# Tuning a minibinder against a Lon N-terminal domain-containing protein

The target is a Lon N-terminal domain-containing protein from rosids.

Target sequence: MFWCDPLPDGRFVLELESHRRCRIVKAWDQDGYRVAEVEWVTDLPPQSDQEKADLRELTTSAASFTRAWLERAKEAARHGDRRRLETLVIVESMIPTPQDPERFSFWLATLTDRRPSERLELLRLQDTGERIRRGLIYLRSVERGCRMQ

Starting minibinder: GIRVRVLYNMRTGETTVYVYDDDRELVKVVVKDGRPVLVEKDPGVEDLMVDVHGNEVLVYFEYDDLLIIVVAVVDPETGDIDVSLVVIDLRDYQ

Predicted starting complex, target first:
């Protein structure tokens, strides 16, 4: 599965085979095609066993939070939006293991219905925990907005 | 600081989750047979949600500009308890 979001300076984040991002370093037109030189982009690894454990705990809690959020979204869709319900079931089935926080963080970002610039900001982060925290805050804000009607 | 205490009663199958700010009780939730049977909260707690999924109890709420998320997982065969606490300071994200 490929994801490609443009960066503000014309660079792109491309997720090849759902596991990798690229940053476009140089781009040009050649024979009617858009051609790019890329480099791999990965998150910065945790710098200690404690940071790794903290990230694992955050990811596990985030997975639980997101599942609960998805259950409520599915319930809301059950009474009138069958296509949305089917989409949410598929998305739920694709939740990455909390043992892979980086992959989980990108999956979580796909749930955020943000403006393209805000989504690009999440994708540019190299701090996995920060991406997760921002994703959770977004989902919580949507949940509160719905109840405030 | 935020503290969590989780108790599991092997005889009744009840899971109790307490969340404190120092000595001030913010939340008390009791879960039995997969359902919340008691929910008490400090008036300063906003938007408290309790979700039970199998042997996992999720409690989250906002308090004093903090988003607090607690996950308690209990093995009913052994009584082993695994607890996660995440505190996000919402002032950092305004």
């Amino acid at each position: 599965m490929f994801w490609c979001d443009p960066l503000p300076d014309g660079r792109f984040v491309l997720e090849l085979e759902s596991h990798r991002r690229c940053r476009i370093v140089k781009a040009w037109d050649q024979d009617g095609y858009r051609v790019a030189e890329v480099e791999w982009v990965t998150d910065l690894p945790p710098q200690s066993d404690q940071e790794k454990a903290d990230l694992r705990e955050l990811t596990t809690s985030a997975a639980s939070f997101t599942r609960a959020w998805l259950e409520r979204a599915k319930e809301a869709a059950r009474h009138g939006d069958r296509r949305r319900l089917e989409t949410l079931v598929i998305v739920e089935s694709m939740i990455p293991t909390p043992q892979d926080p980086e992959r989980f963080s990108f999956w979580l970002a796909t749930l955020t219905d943000r403006r393209p610039s805000e989504r690009l900001e999440l994708l540019r982060l190299q701090d996995t925990g920060e991406r997760i925290r921002r994703g959770l805050i977004y989902l919580r804000s949507v949940e509160r907005g719905c109840r405030m009607q | 600081g935020i503290r969590v205490r989780v108790l599991y009663n092997m005889r009744t199958g009840e899971t109790t989750v307490y969340v404190y700010d120092d000595d001030r009780e913010l939340v008390k939730v009791v879960v039995k047979d997969g359902r919340p049977v008691l929910v008490e909260k400090d008036p300063g707690v906003e938007d408290l949600m309790v979700d039970v999924h199998g042997n996992e109890v999720l409690v989250y709420f906002e308090y004093d500009d903090l988003l607090i998320i607690v996950v308690a997982v209990v093995d009913p065969e052994t009584g082993d308890i695994d607890v996660s606490l995440v505190v996000i300071d919402l002032r950092d994200y305004q």

Every structure and outcome here is a computed prediction, plausible but untested by experiment.

## 1. Glu62 to Ile

With Glu62 changed to Ile, the binder is predicted to hold the target more loosely. Glu62, on the binder's sixth strand, forms salt bridges with the target's Arg140 and Arg144. Isoleucine has no charge to offer them, which probably explains why the mutant cannot be placed reliably. The starting design remains the current lead.

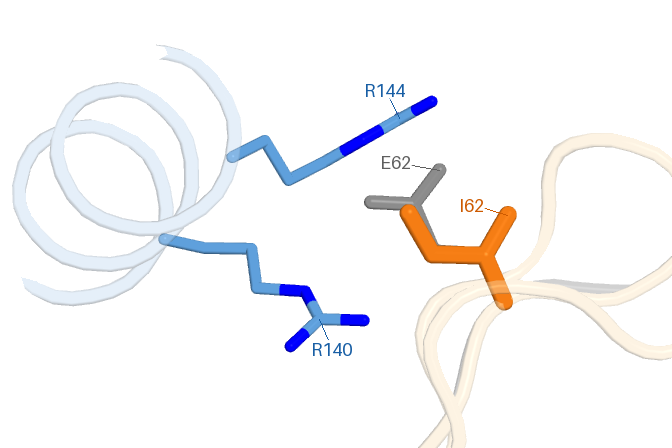
Glu62 to Ile overlaid on the earlier pose near target Arg140 and Arg144, with the old side chain gray, the new one orange and target residues blue. These views use one predicted model apiece and draw its polar contacts as dashes; some don't hold up in repeat predictions, and the text doesn't count them.

## 2. Leu67 to Phe

After Leu67 to Phe, the binder shows a large predicted gain in affinity. On the seventh strand, leucine touches only the target's Arg140, while phenylalanine also reaches its Phe65 and Leu136. The larger ring seems to fill a hydrophobic space between target helices. Nearby, binder Ile69 loses touch with target Phe65, and binder Val86 meets target Ser61. This mutant becomes the current lead.

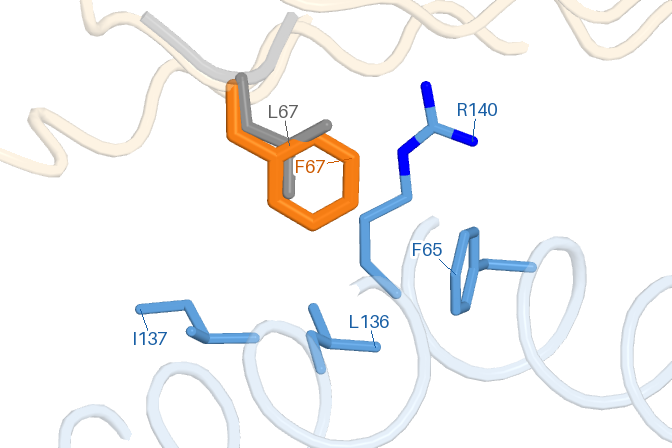
Leu67 to Phe beside target Phe65, Leu136, Ile137 and Arg140.

## 3. Phe61 to Leu, Phe67 to Gln, Leu85 to Asn

Swapping in Leu61, Gln67 and Asn85 leaves a much weaker predicted binder, with no dependable pose. In the lead, Phe61 only grazes target Arg140, and Leu85 hydrogen-bonds to target Glu57 through its backbone. Replacing the well-packed Phe67 with a polar amide is the likeliest problem, though this mutant cannot separate the three effects.

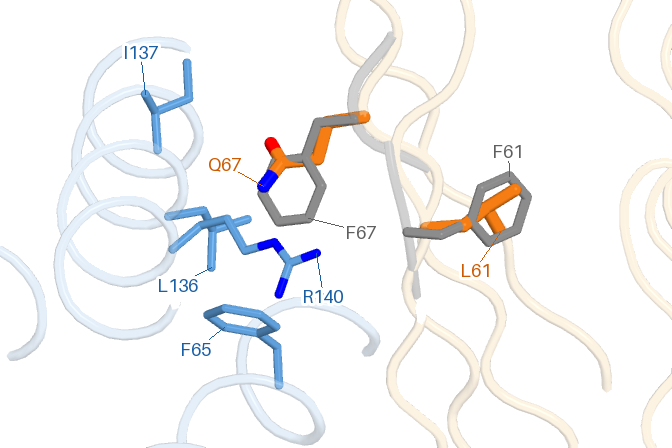
Phe67 to Gln and Phe61 to Leu overlaid on the earlier pose, with target Phe65, Leu136, Ile137 and Arg140.

## 4. Glu46 to Asp, Leu58 to Gln, Tyr93 to His

Against the current lead, the Asp46, Gln58 and His93 mutant is expected to bind far worse. Binder Glu46 pairs with target Arg144, and binder Leu58 rests against target Ser64. Tyr93, near the binder's C-terminus, hydrogen-bonds to the target's Glu130 and Arg133 and lies against its Arg134 and Ile137. The mutant has no trustworthy pose, and shorter reach or added polarity could each contribute.

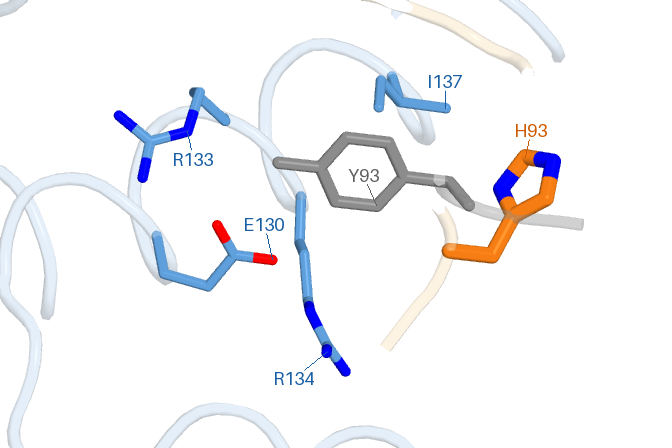
Tyr93 to His overlaid on the earlier pose, with target Glu130, Arg133, Arg134 and Ile137.

## 5. Glu46 to Lys, Tyr60 to Phe, Ile88 to Thr

The combination of Lys46, Phe60 and Thr88 is modelled as sharply lowering affinity, and its placement is uncertain. Lysine puts a positive charge where glutamate paired with target Arg144. Phenylalanine lacks the hydroxyl that Tyr60 offers target Glu143, and threonine brings less hydrophobic surface than Ile88 to target Arg133 and Ile137. Any of these might matter.

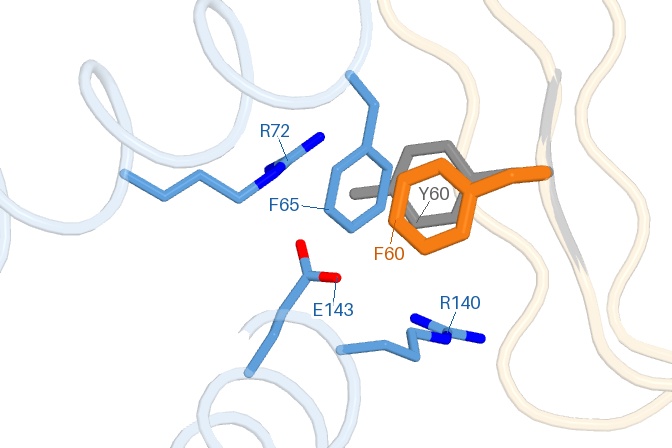
Tyr60 to Phe overlaid on the earlier pose, with target Phe65, Arg72, Arg140 and Glu143.

## 6. Leu58 to Arg, Tyr60 to Phe, Ser84 to Gly

For Arg58, Phe60 and Gly84 together, the prediction is a large loss of affinity. No convincing pose emerges. Arginine adds bulk and charge where leucine met target Ser64, position 60 again loses its hydroxyl, and glycine removes the side chain beside target Glu57. Glycine may also loosen the binder's eighth strand.

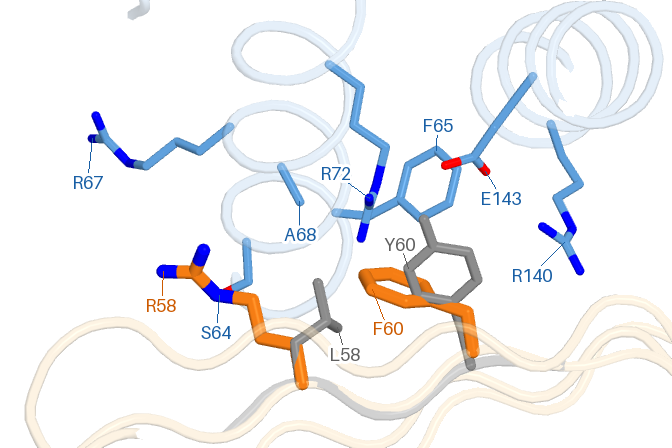
Tyr60 to Phe and Leu58 to Arg overlaid on the earlier pose, near target Ser64, Phe65, Arg72 and Glu143.

## 7. Tyr60 to His, Glu62 to Asp, Val71 to Arg

Once His60, Asp62 and Arg71 are adopted, the binder is predicted to grip more tightly. His60 keeps tyrosine's contact with target Phe65 but gives up Arg140 and Glu143, so the bond to Glu143 appears dispensable. Asp62 preserves the salt bridges to target Arg140 and Arg144. Where Val71 touched target Ser61 and Ser64, arginine lies along Thr60 and hydrogen-bonds to Ser64.

Binder Ile69 also regains target Phe65, while binder Asp47 loses its backbone bond to target Arg140. The credit cannot be divided here, and all three mutations enter the current lead.

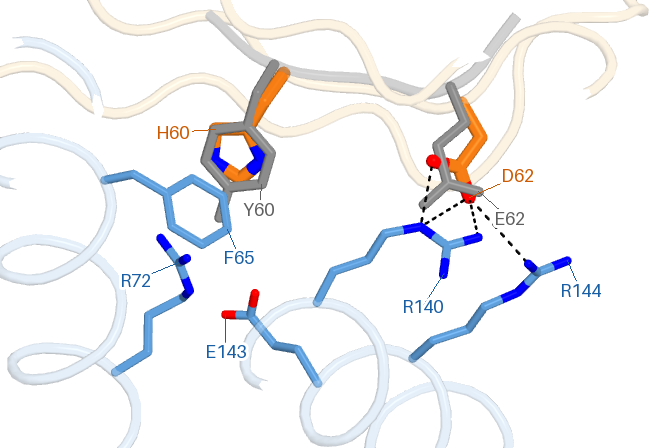
Tyr60 to His and Glu62 to Asp, with target Phe65, Arg72, Arg140, Glu143 and Arg144.

## 8. Asp47 to Glu, Ser84 to Asn, Ile88 to Ala

With Glu47, Asn84 and Ala88, computed affinity falls well below the current lead's, and the pose shifts. Glu47 keeps aspartate's salt bridge to target Arg147 but not the one to Arg144, and Asn84 only brushes target Glu57. Ile88 covers the target's Arg133, Leu136 and Ile137, whereas alanine reaches just Ile137. Binder Tyr93 also loses its bond to Arg133, suggesting that this end of the interface loosens.

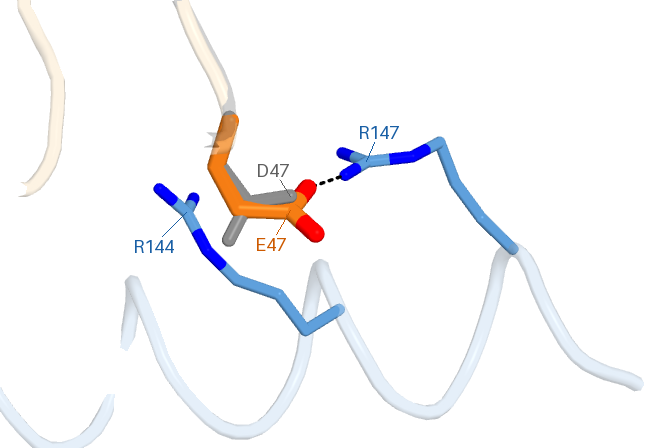
Asp47 to Glu near target Arg144 and Arg147, with the old binder overlaid on the new pose.

## 9. Leu58 to Val, Arg71 to Val, Tyr93 to Phe

Swapping in Val58, Val71 and Phe93 is expected to weaken binding greatly. The shorter Val58 no longer reaches target Phe65, and Val71 touches target Ser64 without arginine's hydrogen bond. Phe93 keeps tyrosine's packing but cannot hydrogen-bond to target Glu130 or Arg133. Together, these losses suggest that retained packing is not enough.

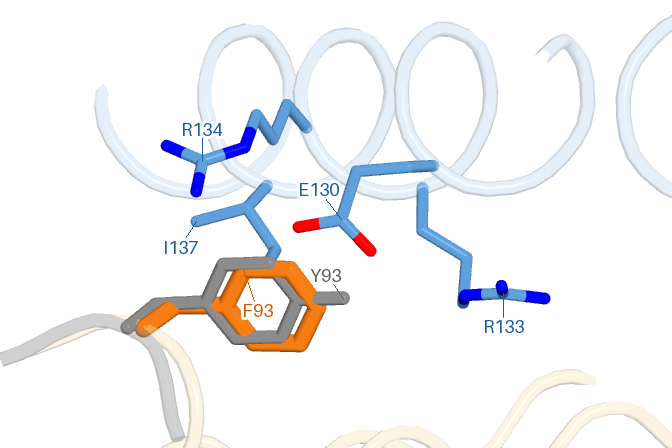
Tyr93 to Phe among target Glu130, Arg133, Arg134 and Ile137.

## 10. Glu56 to His, Ile88 to Ser, Tyr93 to Asp

Compared with the current lead, the His56, Ser88 and Asp93 mutant binds far worse in the prediction, and its position is unresolved. Glu56 had supplied a hydrogen bond to target Ser64. The other mutations replace large side chains around target Ile137 with small polar ones, and Asp93 could also repel target Glu130.

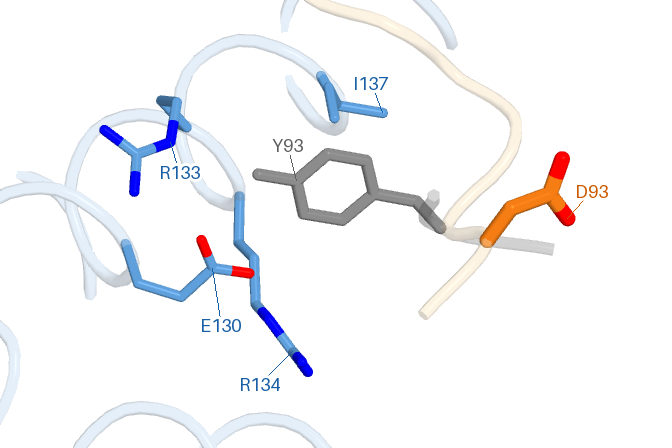
Tyr93 to Asp overlaid on the earlier pose, with target Glu130, Arg133, Arg134 and Ile137.

## 11. Glu56 to Ile, His60 to Asp, Leu90 to Tyr

The Ile56, Asp60 and Tyr90 mutant is modelled as strongly reducing affinity, and it docks differently. Ile56 loses the bond to target Ser64, and Asp60 leaves target Phe65 to skim Pro116 and Leu120. Position 90 trades target Ile137 for a hydrogen bond to Arg119. These new contacts belong to another pose and apparently do not compensate.

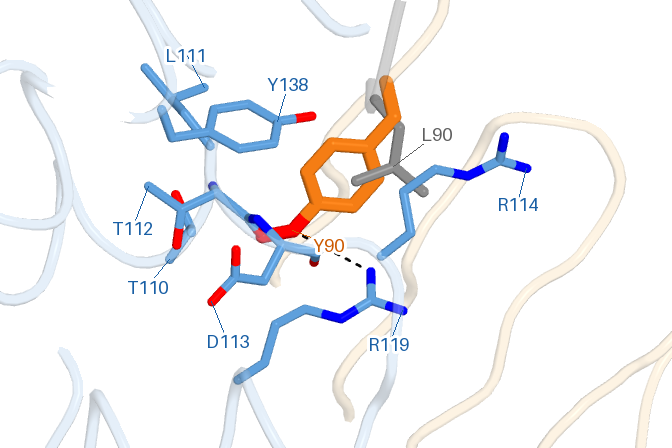
Leu90 to Tyr near target Arg114, Arg119 and Tyr138, with the old binder overlaid on the new pose.

## 12. His60 to Phe, Ser84 to Arg, Tyr93 to Asn

Phe60, Arg84 and Asn93 together bring a steep predicted drop in affinity. Phe60 keeps target Phe65 and adds Arg72, although binder Asp51 loses its salt bridge to that arginine. Arg84 touches target Glu57, as serine did. Asn93 retains only target Ile137 and loses tyrosine's hydrogen bonds, making it the main suspect.

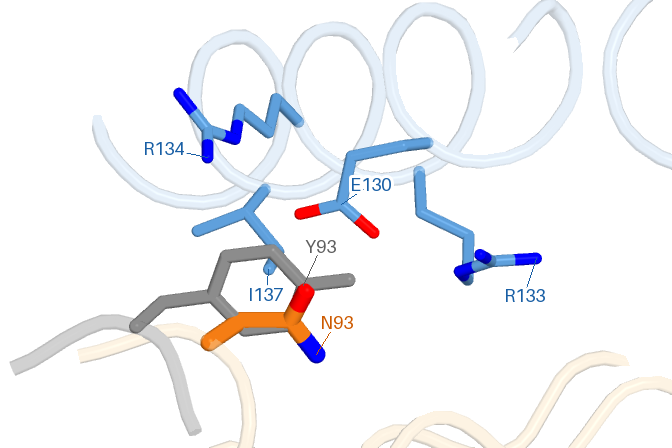
Tyr93 to Asn beside target Glu130, Arg133, Arg134 and Ile137.

## 13. Phe67 to Gln

With Phe67 changed to Gln, the binder is predicted to attach far more loosely. The lead's ring nestles among the target's Phe65, Leu136, Ile137 and Arg140, and without it no reliable pose is found. A polar amide presumably suits this hydrophobic patch poorly, which could also account for mutant 3.

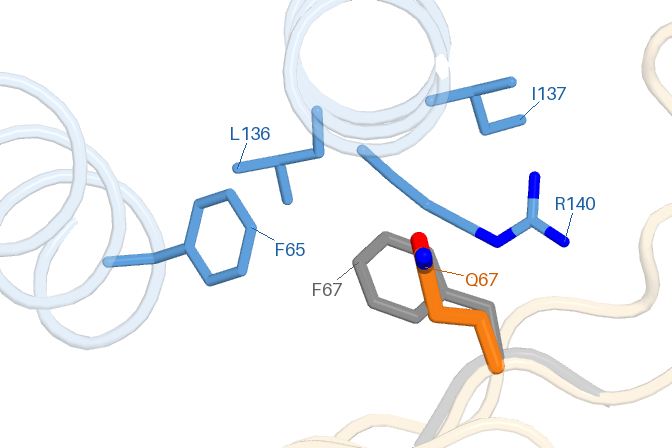
Phe67 to Gln overlaid on the earlier pose, with target Phe65, Leu136, Ile137 and Arg140.

## 14. Arg71 to His

After Arg71 to His, predicted affinity falls below the current lead's. Histidine touches target Ser61 and Ser64, as valine did, but loses the Thr60 contact and the hydrogen bond to Ser64. Binder Glu56 loses its bond to that serine too. Arginine's reach seems to support this polar cluster.

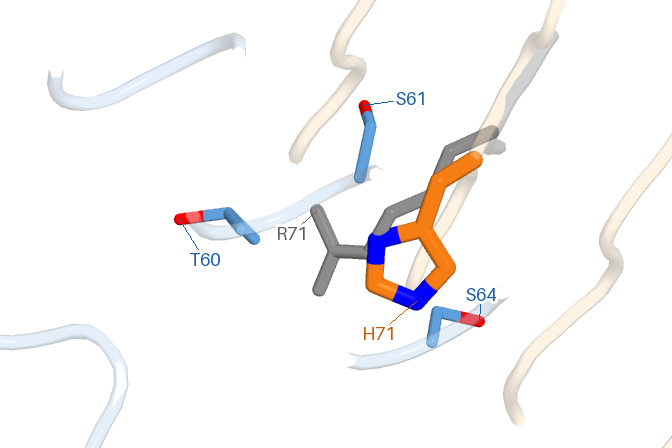
Arg71 to His beside target Thr60, Ser61 and Ser64.

## 15. Leu7 to Glu, Arg11 to Asp, Leu66 to Lys

Swapping in Glu7, Asp11 and Lys66 gives a stronger predicted binder. These positions, on the first strand, a loop and the seventh strand, make no lasting target contact before or after. Binder Met49 newly touches target Glu143, but the contacts do not really explain the gain. This mutant becomes the current lead.

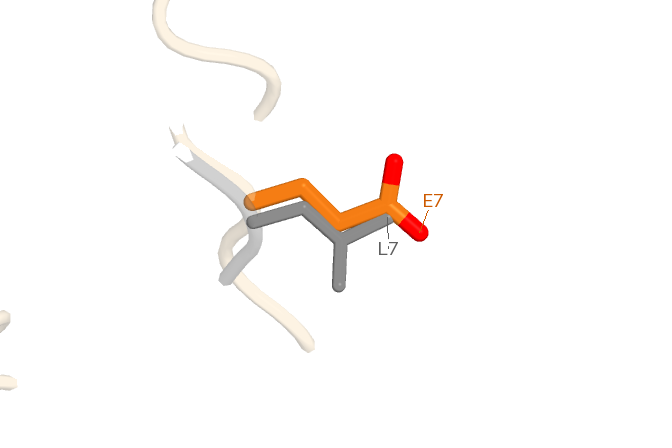
Leu7 to Glu, with no target residue near enough to show.

## What this target wants from a binder

Mutant 15 is the best design overall, with a confidently modelled interface and far better predicted binding than the start. It carries Glu7, Asp11, His60, Asp62, Lys66, Phe67 and Arg71.

Final sequence: GIRVRVEYNMDTGETTVYVYDDDRELVKVVVKDGRPVLVEKDPGVEDLMVDVHGNEVLVHFDYDDKFIIVRAVVDPETGDIDVSLVVIDLRDYQ

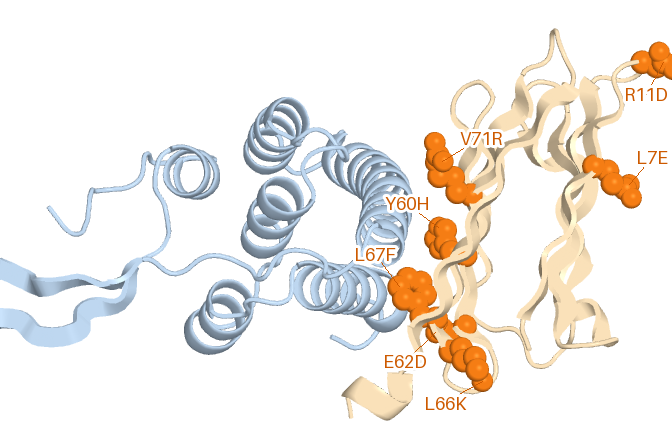
The final complex, with the target pale blue, the binder pale orange and side chains changed from the start as orange spheres.

The predictions favor a hydrophobic center edged with polar partners. Single mutations give the clearest evidence: binder position 67 prefers an aromatic ring against target Phe65 and Leu136, position 62 an acid facing target Arg140 and Arg144, and position 71 arginine over histidine beside target Ser64.

Combined mutations suggest, less firmly, keeping the binder's Leu58 and His60 against target Phe65, its Ile88 and Leu90 against target Ile137, and its Tyr93 bonded to target Glu130 and Arg133. Binder Asp47 and Glu56 supply further polar contacts, to target Arg144 and Ser64 respectively.

The predictions argue against a polar side chain at binder position 67, removing the charge at 62, shrinking 88, or giving up the ring and hydroxyl at 93.